# Reading a Two-Helix Binder Against RsmD

Our target is RsmD from *Porphyromonas*, the methyltransferase that modifies guanine 966 of 16S ribosomal RNA. The chain we work with may be one domain of it. Every structure and every binding outcome in this talk is computed, not measured in an experiment.

Target sequence: MRIISGKYGKRRFELPKNFRGRPTTEVAKEALFNILQNRIDWEETRFLDLFAGSGSIGLEALSRGAKEVLAIEKNPRHTSFINSVVEQLSDDHYSVQTRDVFAFIEKSESFGTFELIFADPPYDLPLLAELPRRIMSSQLLSPEGCLVVEHPKEYNFSKEEYFVEMRRYGTVHFSFFAHNINNI

The starting design is a 71-residue minibinder that lays two helices on the target.

Starting binder: MPRPSTPEEREEMIADLREQIRELLEIKANLLEVLEAARGNPKKSEPTLQKLRINRENIAEKRAQLAEVMQ

Predicted complex (target, then binder):
């Protein structure tokens, strides 16, 4: 895993041998952050990384100056890896919780709101189709905030109330959601 | 957008851009259905028109990229 840009740019962290799940590719991460670069004031952004996996997306946001990063990941081997990286960086603006994302969404009031939420669910997650609506109806996204959901081609969220647009890079799709379309 | 360095890369880029346009046209069709269902309700129809404008811009961007690769 490599951090691309920002204060930790070019740093590399080796994934554990027994890492489970789909790692974020450098190409997909670069594409996402190129879109976000023109939309996000990182120093004013609390970032929520749902289904964080290796923490690659949240670590990139941290490196680019996000005010705070919270990662939610249910696999304790993955959260242990994330914690080891954060410890090496000696950065206290990144926190991780070992939790199921849907359980977190239901009981999230103590964490405040976020200006940017990224969700990269397993492609076979049964509730993936409901995920954007569950997040958008929760208290997690600030009124001016943006949700980005990574998904495969089989999902089309364009009829969802808060859908804004979809961007595709290779086999990866990013759908963008906001309570007010002017926030995008 | 990077230029292809081989004919095989060019053909792959063309196929990928065409698929992206097809997906954006599916989104357009969905948004037009939502717009029709929102007839007489400006609180729903106005945001949908803005989504259609964004979609039109994204389609135009991909069509321009396709034309550039095909020349």
């Amino acid at each position: 895993m490599r951090i691309i840009s920002g204060k930790y740019g070019k740093r590399r962290f080796e994934l554990p041998k027994n890492f489970r799940g789909r790692p974020t590719t450098e190409v997909a991460k670069e594409a996402l952050f190129n879109i976000l670069q023109n939309r996000i004031d990182w120093e004013e952004t609390r970032f929520l990384d749902l289904f964080a996996g290796s923490g690659s997306i949240g670590l990139e946001a941290l490196s680019r100056g996000a005010k705070e990063v919270l990662a939610i990941e249910k696999n304790p081997r993955h959260t242990s890896f994330i914690n080891s990286v954060v410890e090496q960086l000696s950065d206290d603006h990144y926190s991780v919780q070992t939790r199921d994302v849907f359980a977190f969404i239901e009981k999230s009031e103590s964490f405040g709101t976020f200006e940017l939420i990224f969700a990269d669910p397993p492609y076979d997650l049964p509730l993936l189709a409901e995920l954007p609506r569950r997040i958008m109806s929760s208290q997690l996204l600030s009124p001016e905030g943006c949700l980005v959901v990574e998904h495969p081609k089989e999902y089309n969220f364009s009829k969802e109330e808060y859908f804004v647009e979809m961007r595709r890079y290779g086999t990866v799709h990013f759908s963008f959601f906001a309570h007010n379309i002017n926030n995008i | 957008m990077p230029r292809p360095s081989t004919p095989e890369e060019r053909e792959e880029m063309i196929a990928d851009l065409r698929e992206q346009i097809r997906e954006l046209l599916e989104i357009k069709a969905n948004l037009l259905e939502v717009l029709e269902a929102a007839r007489g309700n400006p609180k729903k129809s106005e945001p949908t028109l803005q989504k259609l404008r964004i979609n039109r811009e994204n389609i135009a961007e991909k069509r321009a990229q396709l034309a550039e690769v095909m020349q």

Helix 1 carries most of the charge. Its Asp16 and Glu23 form salt bridges with target Arg168, and Glu19 and Gln20 pack on that same arginine. Glu23 also hydrogen-bonds to target His173. Further along, Ile27 sits against Ser158, Phe163 and Met166 of the target, Asn30 hydrogen-bonds to Asn156 and Ser158, and Glu33 pairs with Lys159, where Val34 also packs.

Helix 2 brings Lys51, which hydrogen-bonds to the target backbone at Glu161 and Phe163 and packs on Phe163 and Ile181. Gln50 and Ile54 also touch Ile181, Ile54 packs on Glu165, and Asn58 hydrogen-bonds to Glu165. This is the current lead as we begin.

## 1. Positions 23, 34, 47 and 51

The first mutant combines glutamate 23 to phenylalanine, valine 34 to tyrosine, proline 47 to leucine and lysine 51 to tyrosine. It is much less likely to bind, by the model, so the current lead stays. Glu23 had paired with Arg168 and His173, and Lys51 had held the backbone at Glu161 and Phe163. Val34 packed on Lys159, while Pro47 made only slight contact with Ile181. The model finds no pose it trusts for the mutant. Losing two charged side chains probably hurts, though the four substitutions can't be separated.

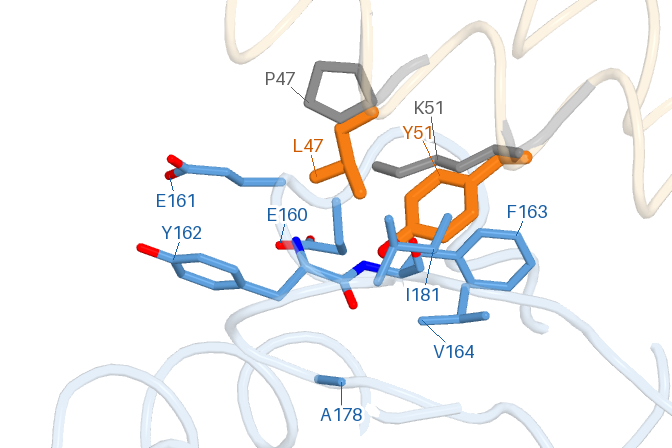
Lysine 51 to tyrosine and proline 47 to leucine, laid onto the earlier pose, near target Glu160, Glu161, Tyr162, Phe163, Val164, Ala178 and Ile181; old side chains are gray, new ones orange and target residues blue. In every panel, a dashed line is a polar contact in that particular model; the discussion ignores those that don't recur across predictions.

## 2. Positions 19 and 33

Here glutamate 19 becomes glutamine and glutamate 33 becomes threonine. The result is a far poorer predicted binder, and the lead is unchanged. Glu19 had packed on Arg168, and Glu33 had formed a salt bridge with Lys159. Both replacements are neutral, so a likely reason is lost attraction to a positively charged surface. With no reliable placement, we can't say which matters more.

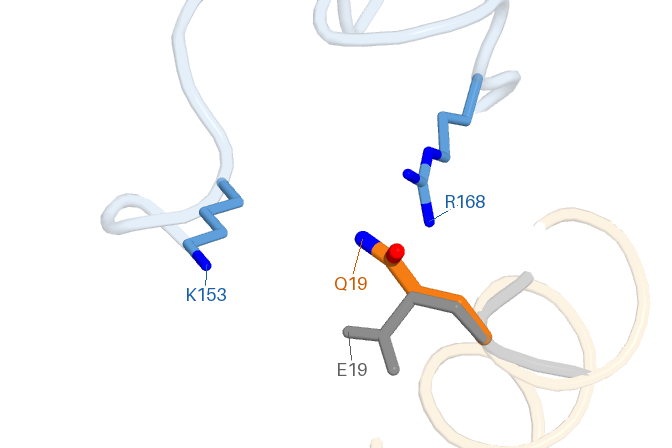
Glutamate 19 to glutamine, laid onto the earlier pose, near target Lys153 and Arg168.

## 3. Positions 26 and 58

The next pair is glutamate 26 to arginine and asparagine 58 to glutamine. By the model, this mutant is much less likely to bind, and it is set aside. Glu26 made only marginal contact with target Asn156, while Asn58 hydrogen-bonded to Glu165. Glutamine keeps the amide but is longer; arginine reverses a charge on a helix that faces Lys159 and Arg168. That reversal may be the costlier change, but the predicted pose is too uncertain to show it.

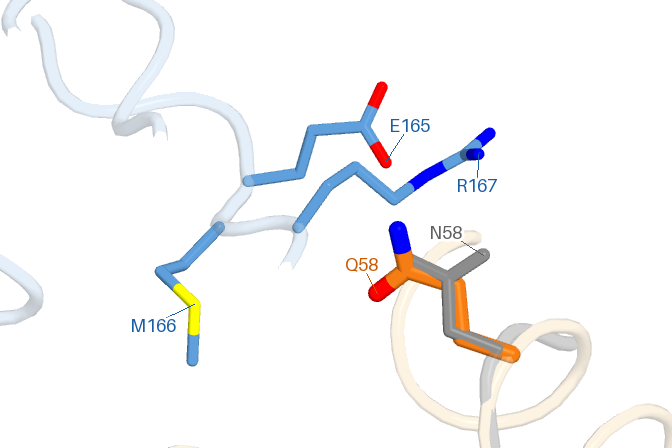
Asparagine 58 to glutamine, laid onto the earlier pose, near target Glu165, Met166 and Arg167.

## 4. Positions 27 and 58

Now isoleucine 27 goes to tyrosine and asparagine 58 to histidine. Again we have a much poorer predicted binder, and the current lead holds. This time the model does offer contacts to read. Tyr27 still packs on Ser158 and Phe163 but loses Met166, and His58 swaps its hydrogen bond with Glu165 for packing on Arg167. Elsewhere, Glu19 leaves Arg168, Glu23 loses His173 and Asn30 loses Ser158. Perhaps the bulkier, more polar tyrosine fits poorly where isoleucine sat.

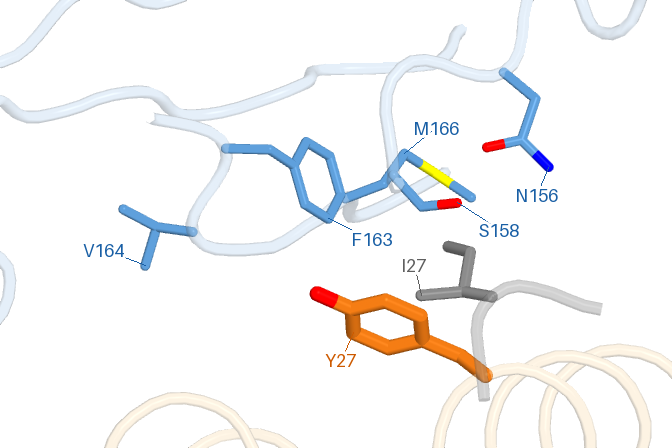
Isoleucine 27 to tyrosine, near target Asn156, Ser158, Phe163, Val164 and Met166.

## 5. Positions 16, 19, 23 and 24

Four substitutions fall on helix 1: aspartate 16 to glutamate, glutamate 19 to isoleucine, glutamate 23 to aspartate and leucine 24 to glutamate. The mutant is far less likely to bind, by the model, and none of them is kept. Asp16, Glu19 and Glu23 all met Arg168, and Leu24 lightly touched Met166. Positions 16 and 23 keep their charge but change length, so size may matter as well as charge. Isoleucine 19 and glutamate 24 could equally be to blame, and no dependable pose settles it.

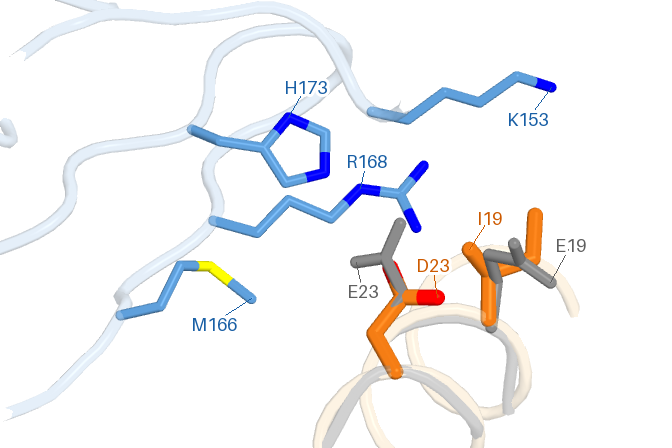
Glutamate 23 to aspartate and glutamate 19 to isoleucine, laid onto the earlier pose, near target Lys153, Met166, Arg168 and His173.

## 6. Positions 27, 30, 31 and 58

This mutant carries isoleucine 27 to valine, asparagine 30 to glutamine, leucine 31 to histidine and asparagine 58 to isoleucine. It is a much poorer predicted binder, so we return to the same lead. Ile27 had packed on Ser158, Phe163 and Met166; Asn30 had bonded to Asn156 and Ser158 and packed on Lys159; Leu31 only grazed Ser158; Asn58 had bonded to Glu165. Valine is smaller than isoleucine, and isoleucine 58 can't hydrogen-bond through its side chain, so both may cost something. The model commits to no arrangement.

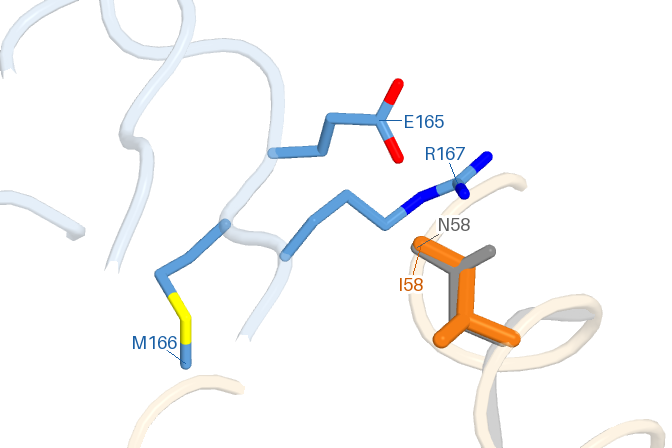
Asparagine 58 to isoleucine, laid onto the earlier pose, near target Glu165, Met166 and Arg167.

## 7. Positions 24 and 50

Two substitutions come next, leucine 24 to glutamine and glutamine 50 to isoleucine. The mutant is more likely to bind, by the model, and becomes the current lead with both changes carried forward. Leu24 had hardly met Met166; Gln24 now hydrogen-bonds to its backbone. Ile50 packs on Ile181 as Gln50 did, but as one greasy side chain against another. Either change could plausibly help, though they aren't tested apart. Glu19 loses its packing on Arg168 along the way.

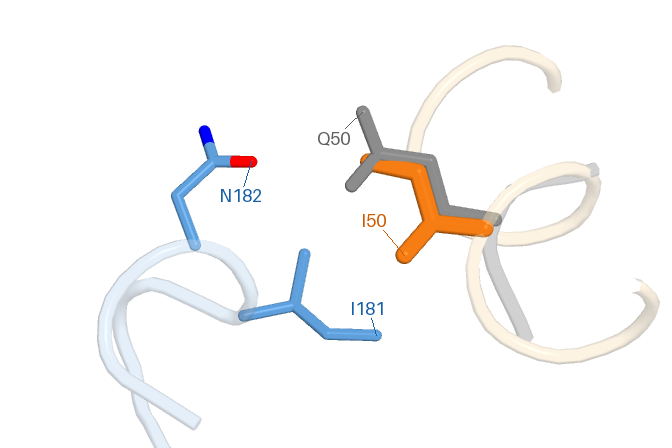
Glutamine 50 to isoleucine, near target Ile181 and Asn182.

## 8. Positions 16 and 51

On the new lead, aspartate 16 changes to asparagine and lysine 51 to glutamine. This makes a far poorer predicted binder, and the lead doesn't move. Asp16 had its salt bridge with Arg168, and Lys51 its hydrogen bonds to the backbone at Glu161 and Phe163. Both substitutions remove a charge while keeping a polar group, which suggests that polarity alone isn't enough. The binding mode is no longer predicted with confidence.

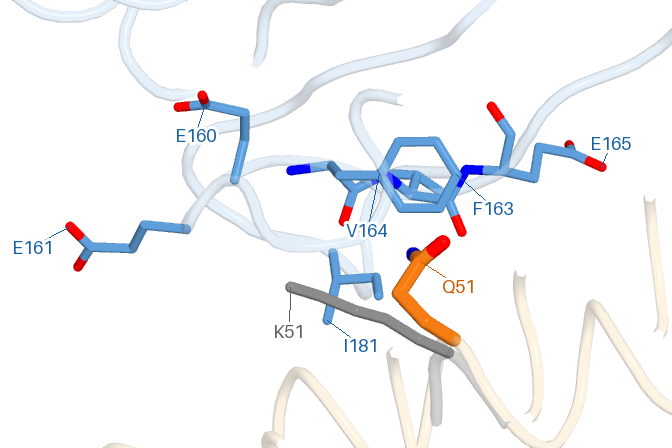
Lysine 51 to glutamine, laid onto the earlier pose, near target Glu160, Glu161, Phe163, Val164, Glu165 and Ile181.

## 9. Positions 20 and 33

Glutamine 20 to arginine joins glutamate 33 to arginine. By the model, the mutant is much less likely to bind, and the current lead survives. Gln20 packed on Arg168 and Glu33 paired with Lys159, so each new arginine would face a positive target residue. Repulsion is the natural inference, even without a pose to confirm it.

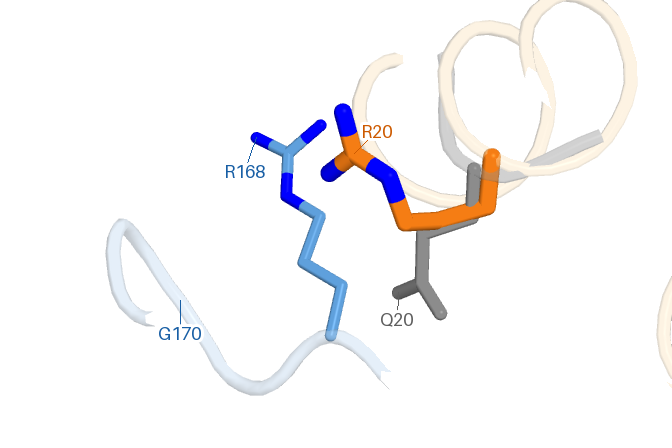
Glutamine 20 to arginine, laid onto the earlier pose, near target Arg168 and Gly170.

## 10. Positions 26, 30, 51 and 54

We now combine glutamate 26 to tyrosine, asparagine 30 to glutamine, lysine 51 to aspartate and isoleucine 54 to leucine. The mutant is a far poorer predicted binder, and nothing is carried forward. In the lead, Glu26 skims Asn156, Asn30 bonds to Ser158 and packs on Lys159, and Ile54 packs on Glu165. Lys51 works beside Glu161, so an aspartate there probably meets like charge. The other three changes may contribute, but the model gives no trustworthy contacts.

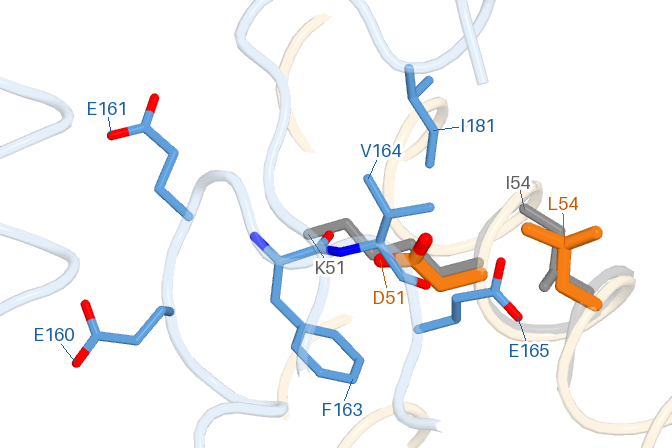
Lysine 51 to aspartate and isoleucine 54 to leucine, laid onto the earlier pose, near target Glu160, Glu161, Phe163, Val164, Glu165 and Ile181.

## 11. Positions 24, 26, 27 and 33

The substitutions are glutamine 24 to methionine, glutamate 26 to alanine, isoleucine 27 to leucine and glutamate 33 to glutamine. This mutant is much less likely to bind, by the model, leaving the lead as it was. Gln24 had its hydrogen bond to the Met166 backbone, Glu26 a faint contact with Asn156, Ile27 its packing on Ser158, Phe163 and Met166, and Glu33 its salt bridge with Lys159. Two acids become neutral, a plausible cost on this basic surface. The predicted placement is again unreliable.

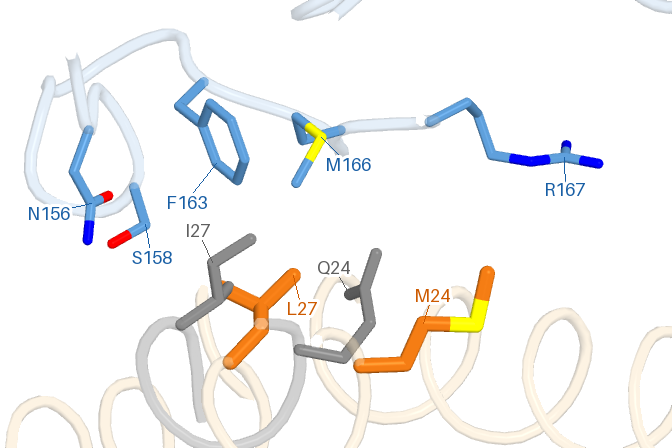
Isoleucine 27 to leucine and glutamine 24 to methionine, near target Asn156, Ser158, Phe163, Met166 and Arg167.

## 12. Positions 16, 27, 51 and 58

Next are aspartate 16 to tyrosine, isoleucine 27 to alanine, lysine 51 to arginine and asparagine 58 to leucine. The outcome is a far poorer predicted binder, and the current lead stands. Asp16 gives up its charge opposite Arg168, Ile27 shrinks beside Phe163 and Met166, and Asn58 loses the group that bonded to Glu165. Arg51 stays positive, but it is bulkier than the lysine that bonded at Glu161 and Phe163. The smaller residue 27 and the lost charge at 16 are reasonable suspects, not proven ones.

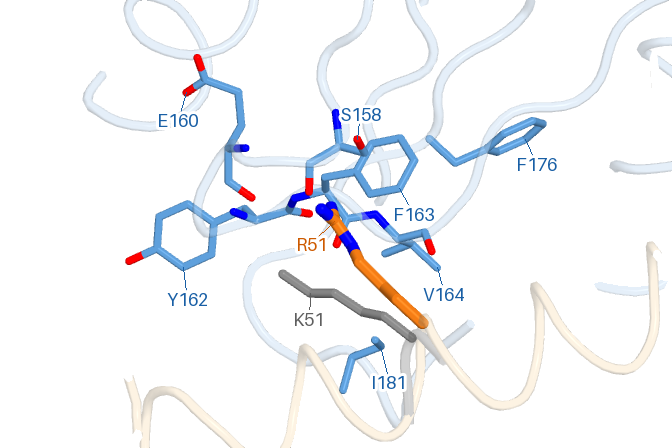
Lysine 51 to arginine, laid onto the earlier pose, near target Ser158, Glu160, Tyr162, Phe163, Val164, Phe176 and Ile181.

## 13. Positions 20, 24, 26 and 58

Four more arrive together: glutamine 20 to histidine, glutamine 24 to histidine, glutamate 26 to aspartate and asparagine 58 to proline. The mutant is a better predicted binder, and all four enter the current lead. His20 still packs on Arg168. His24 trades the backbone hydrogen bond for packing on Met166, and Asp26 stays at the fringe near Asn156. Pro58 loses the bond to Glu165 and touches nothing steadily. Meanwhile Glu19 gains salt bridges with Lys153 and Arg168, and Asn30 regains Asn156. Those new charge pairs may explain the improvement, but which substitution brings them about is unknown.

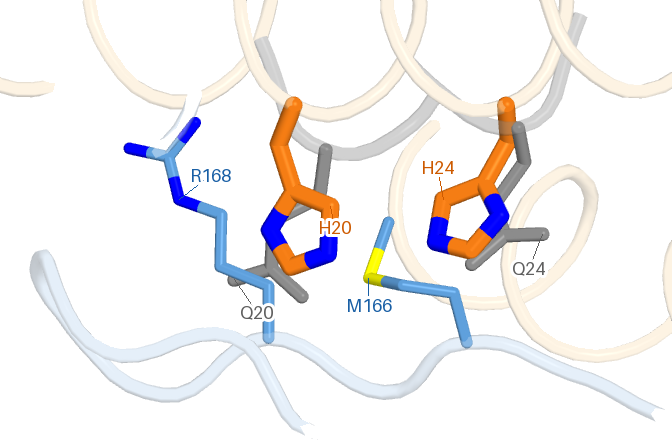
Glutamine 20 to histidine and glutamine 24 to histidine, near target Met166 and Arg168.

## 14. Positions 51 and 53

Lysine 51 to arginine returns, now with arginine 53 to glycine. The mutant is much less likely to bind, by the model, and the lead is kept. Lys51 holds the backbone at Glu161 and Phe163 in the lead, whereas Arg53 has no steady contact with the target. Glycine may loosen helix 2, and the larger arginine 51 may fit badly; without a firm pose, either remains possible.

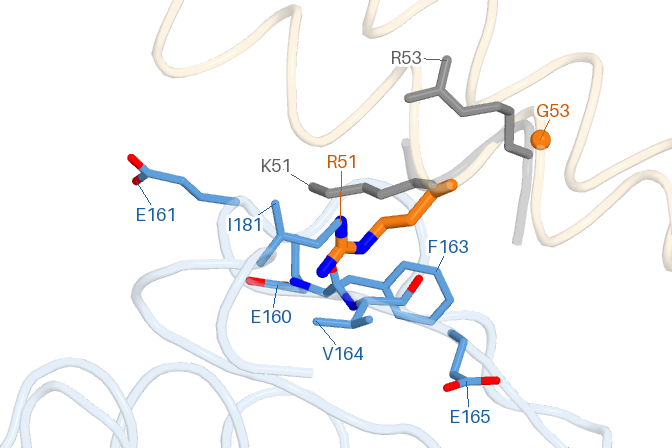
Lysine 51 to arginine and arginine 53 to glycine, laid onto the earlier pose, near target Glu160, Glu161, Phe163, Val164, Glu165 and Ile181.

## 15. Positions 13 and 51

The same arginine at 51 now accompanies methionine 13 to glutamine. This, too, is a far poorer predicted binder, and the lead remains. Met13 makes no lasting target contact, so suspicion leans towards position 51, where positive charge alone doesn't seem to replace lysine. Still, methionine 13 could matter to the binder's own fold, and the uncertain pose doesn't exclude that.

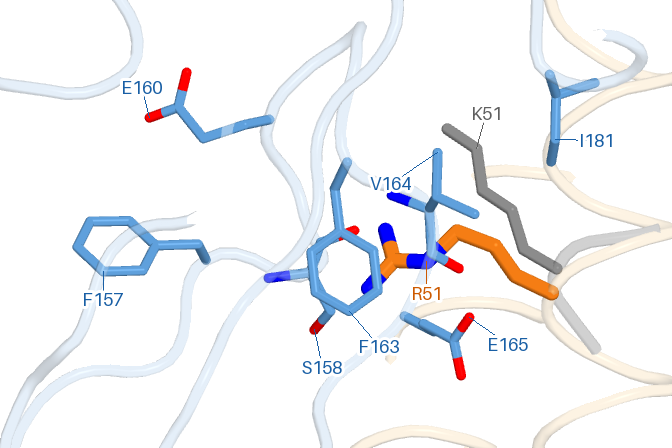
Lysine 51 to arginine, laid onto the earlier pose, near target Phe157, Ser158, Glu160, Phe163, Val164, Glu165 and Ile181.

## 16. Positions 24 and 64

Histidine 24 goes back to glutamine, alongside alanine 64 to glycine. The mutant is less likely to bind, by the model, a plain loss rather than a large one, and the current lead stays. Gln24 recovers its hydrogen bond to the Met166 backbone but gives up histidine's packing on Met166. Residue 64 has no steady target contact before or after, though glycine can make a helix more flexible. The contacts don't tell us which change is responsible.

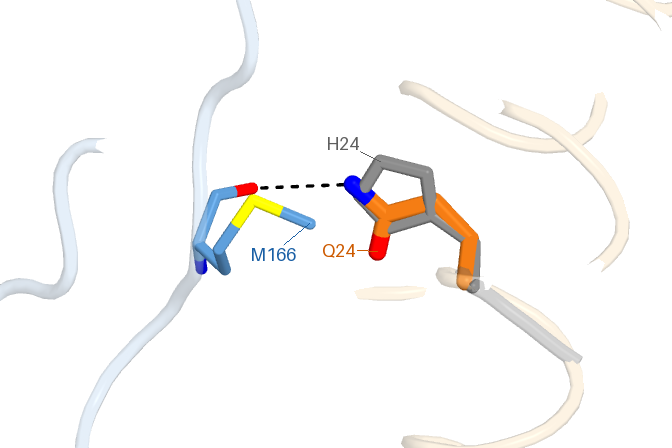
Histidine 24 to glutamine, near target Met166.

## The best design and what this target wants

The best predicted binder is the mutant from section 13, which also carries isoleucine 50 from section 7. The model is confident of its interface and ranks it far ahead of the starting design.

Final binder: MPRPSTPEEREEMIADLREHIREHLDIKANLLEVLEAARGNPKKSEPTLIKLRINREPIAEKRAQLAEVMQ

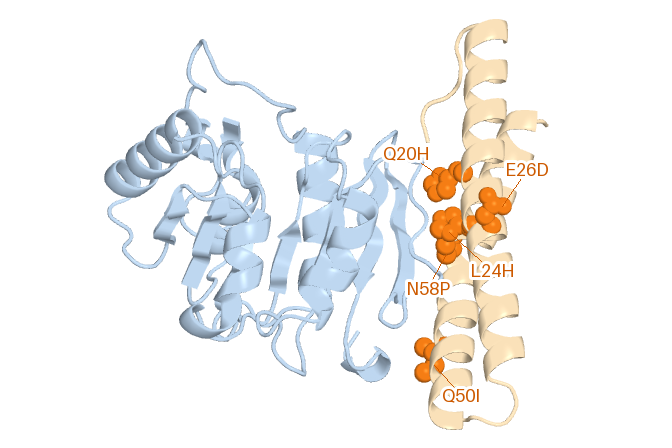
The whole final complex, with the target pale blue, the binder pale orange and the side chains that differ from the start shown as orange spheres.

The predictions favor an acidic helix 1 against the target's Lys153, Lys159 and Arg168. Asp16, Glu19, Glu23 and Glu33 supply that charge, and every mutant that alters one of them does far worse, always in company with other changes. Neutral or positive replacements look risky, and even swapping aspartate and glutamate isn't clearly safe.

Between those acids, the target seems to want isoleucine at 27, beside Phe163 and Met166; tyrosine, valine, leucine and alanine all appear in poor mutants. Asn30 is best kept for Asn156 and Ser158. Position 24 accepts glutamine or histidine near Met166, and histidine works at 20 against Arg168, at least within the winning combination.

On helix 2, lysine 51 looks hardest to replace: tyrosine, glutamine, aspartate and arginine all accompany large losses, though never alone. Isoleucine suits position 50 beside Ile181, and Ile54 is sensibly left in place. Position 58 is more forgiving than its first hydrogen bond suggests, since proline sits in the best design without one. Away from the interface, glycine at 53 or 64 earns no support. All of this is what the model favors, and whether any of these designs truly binds remains unknown.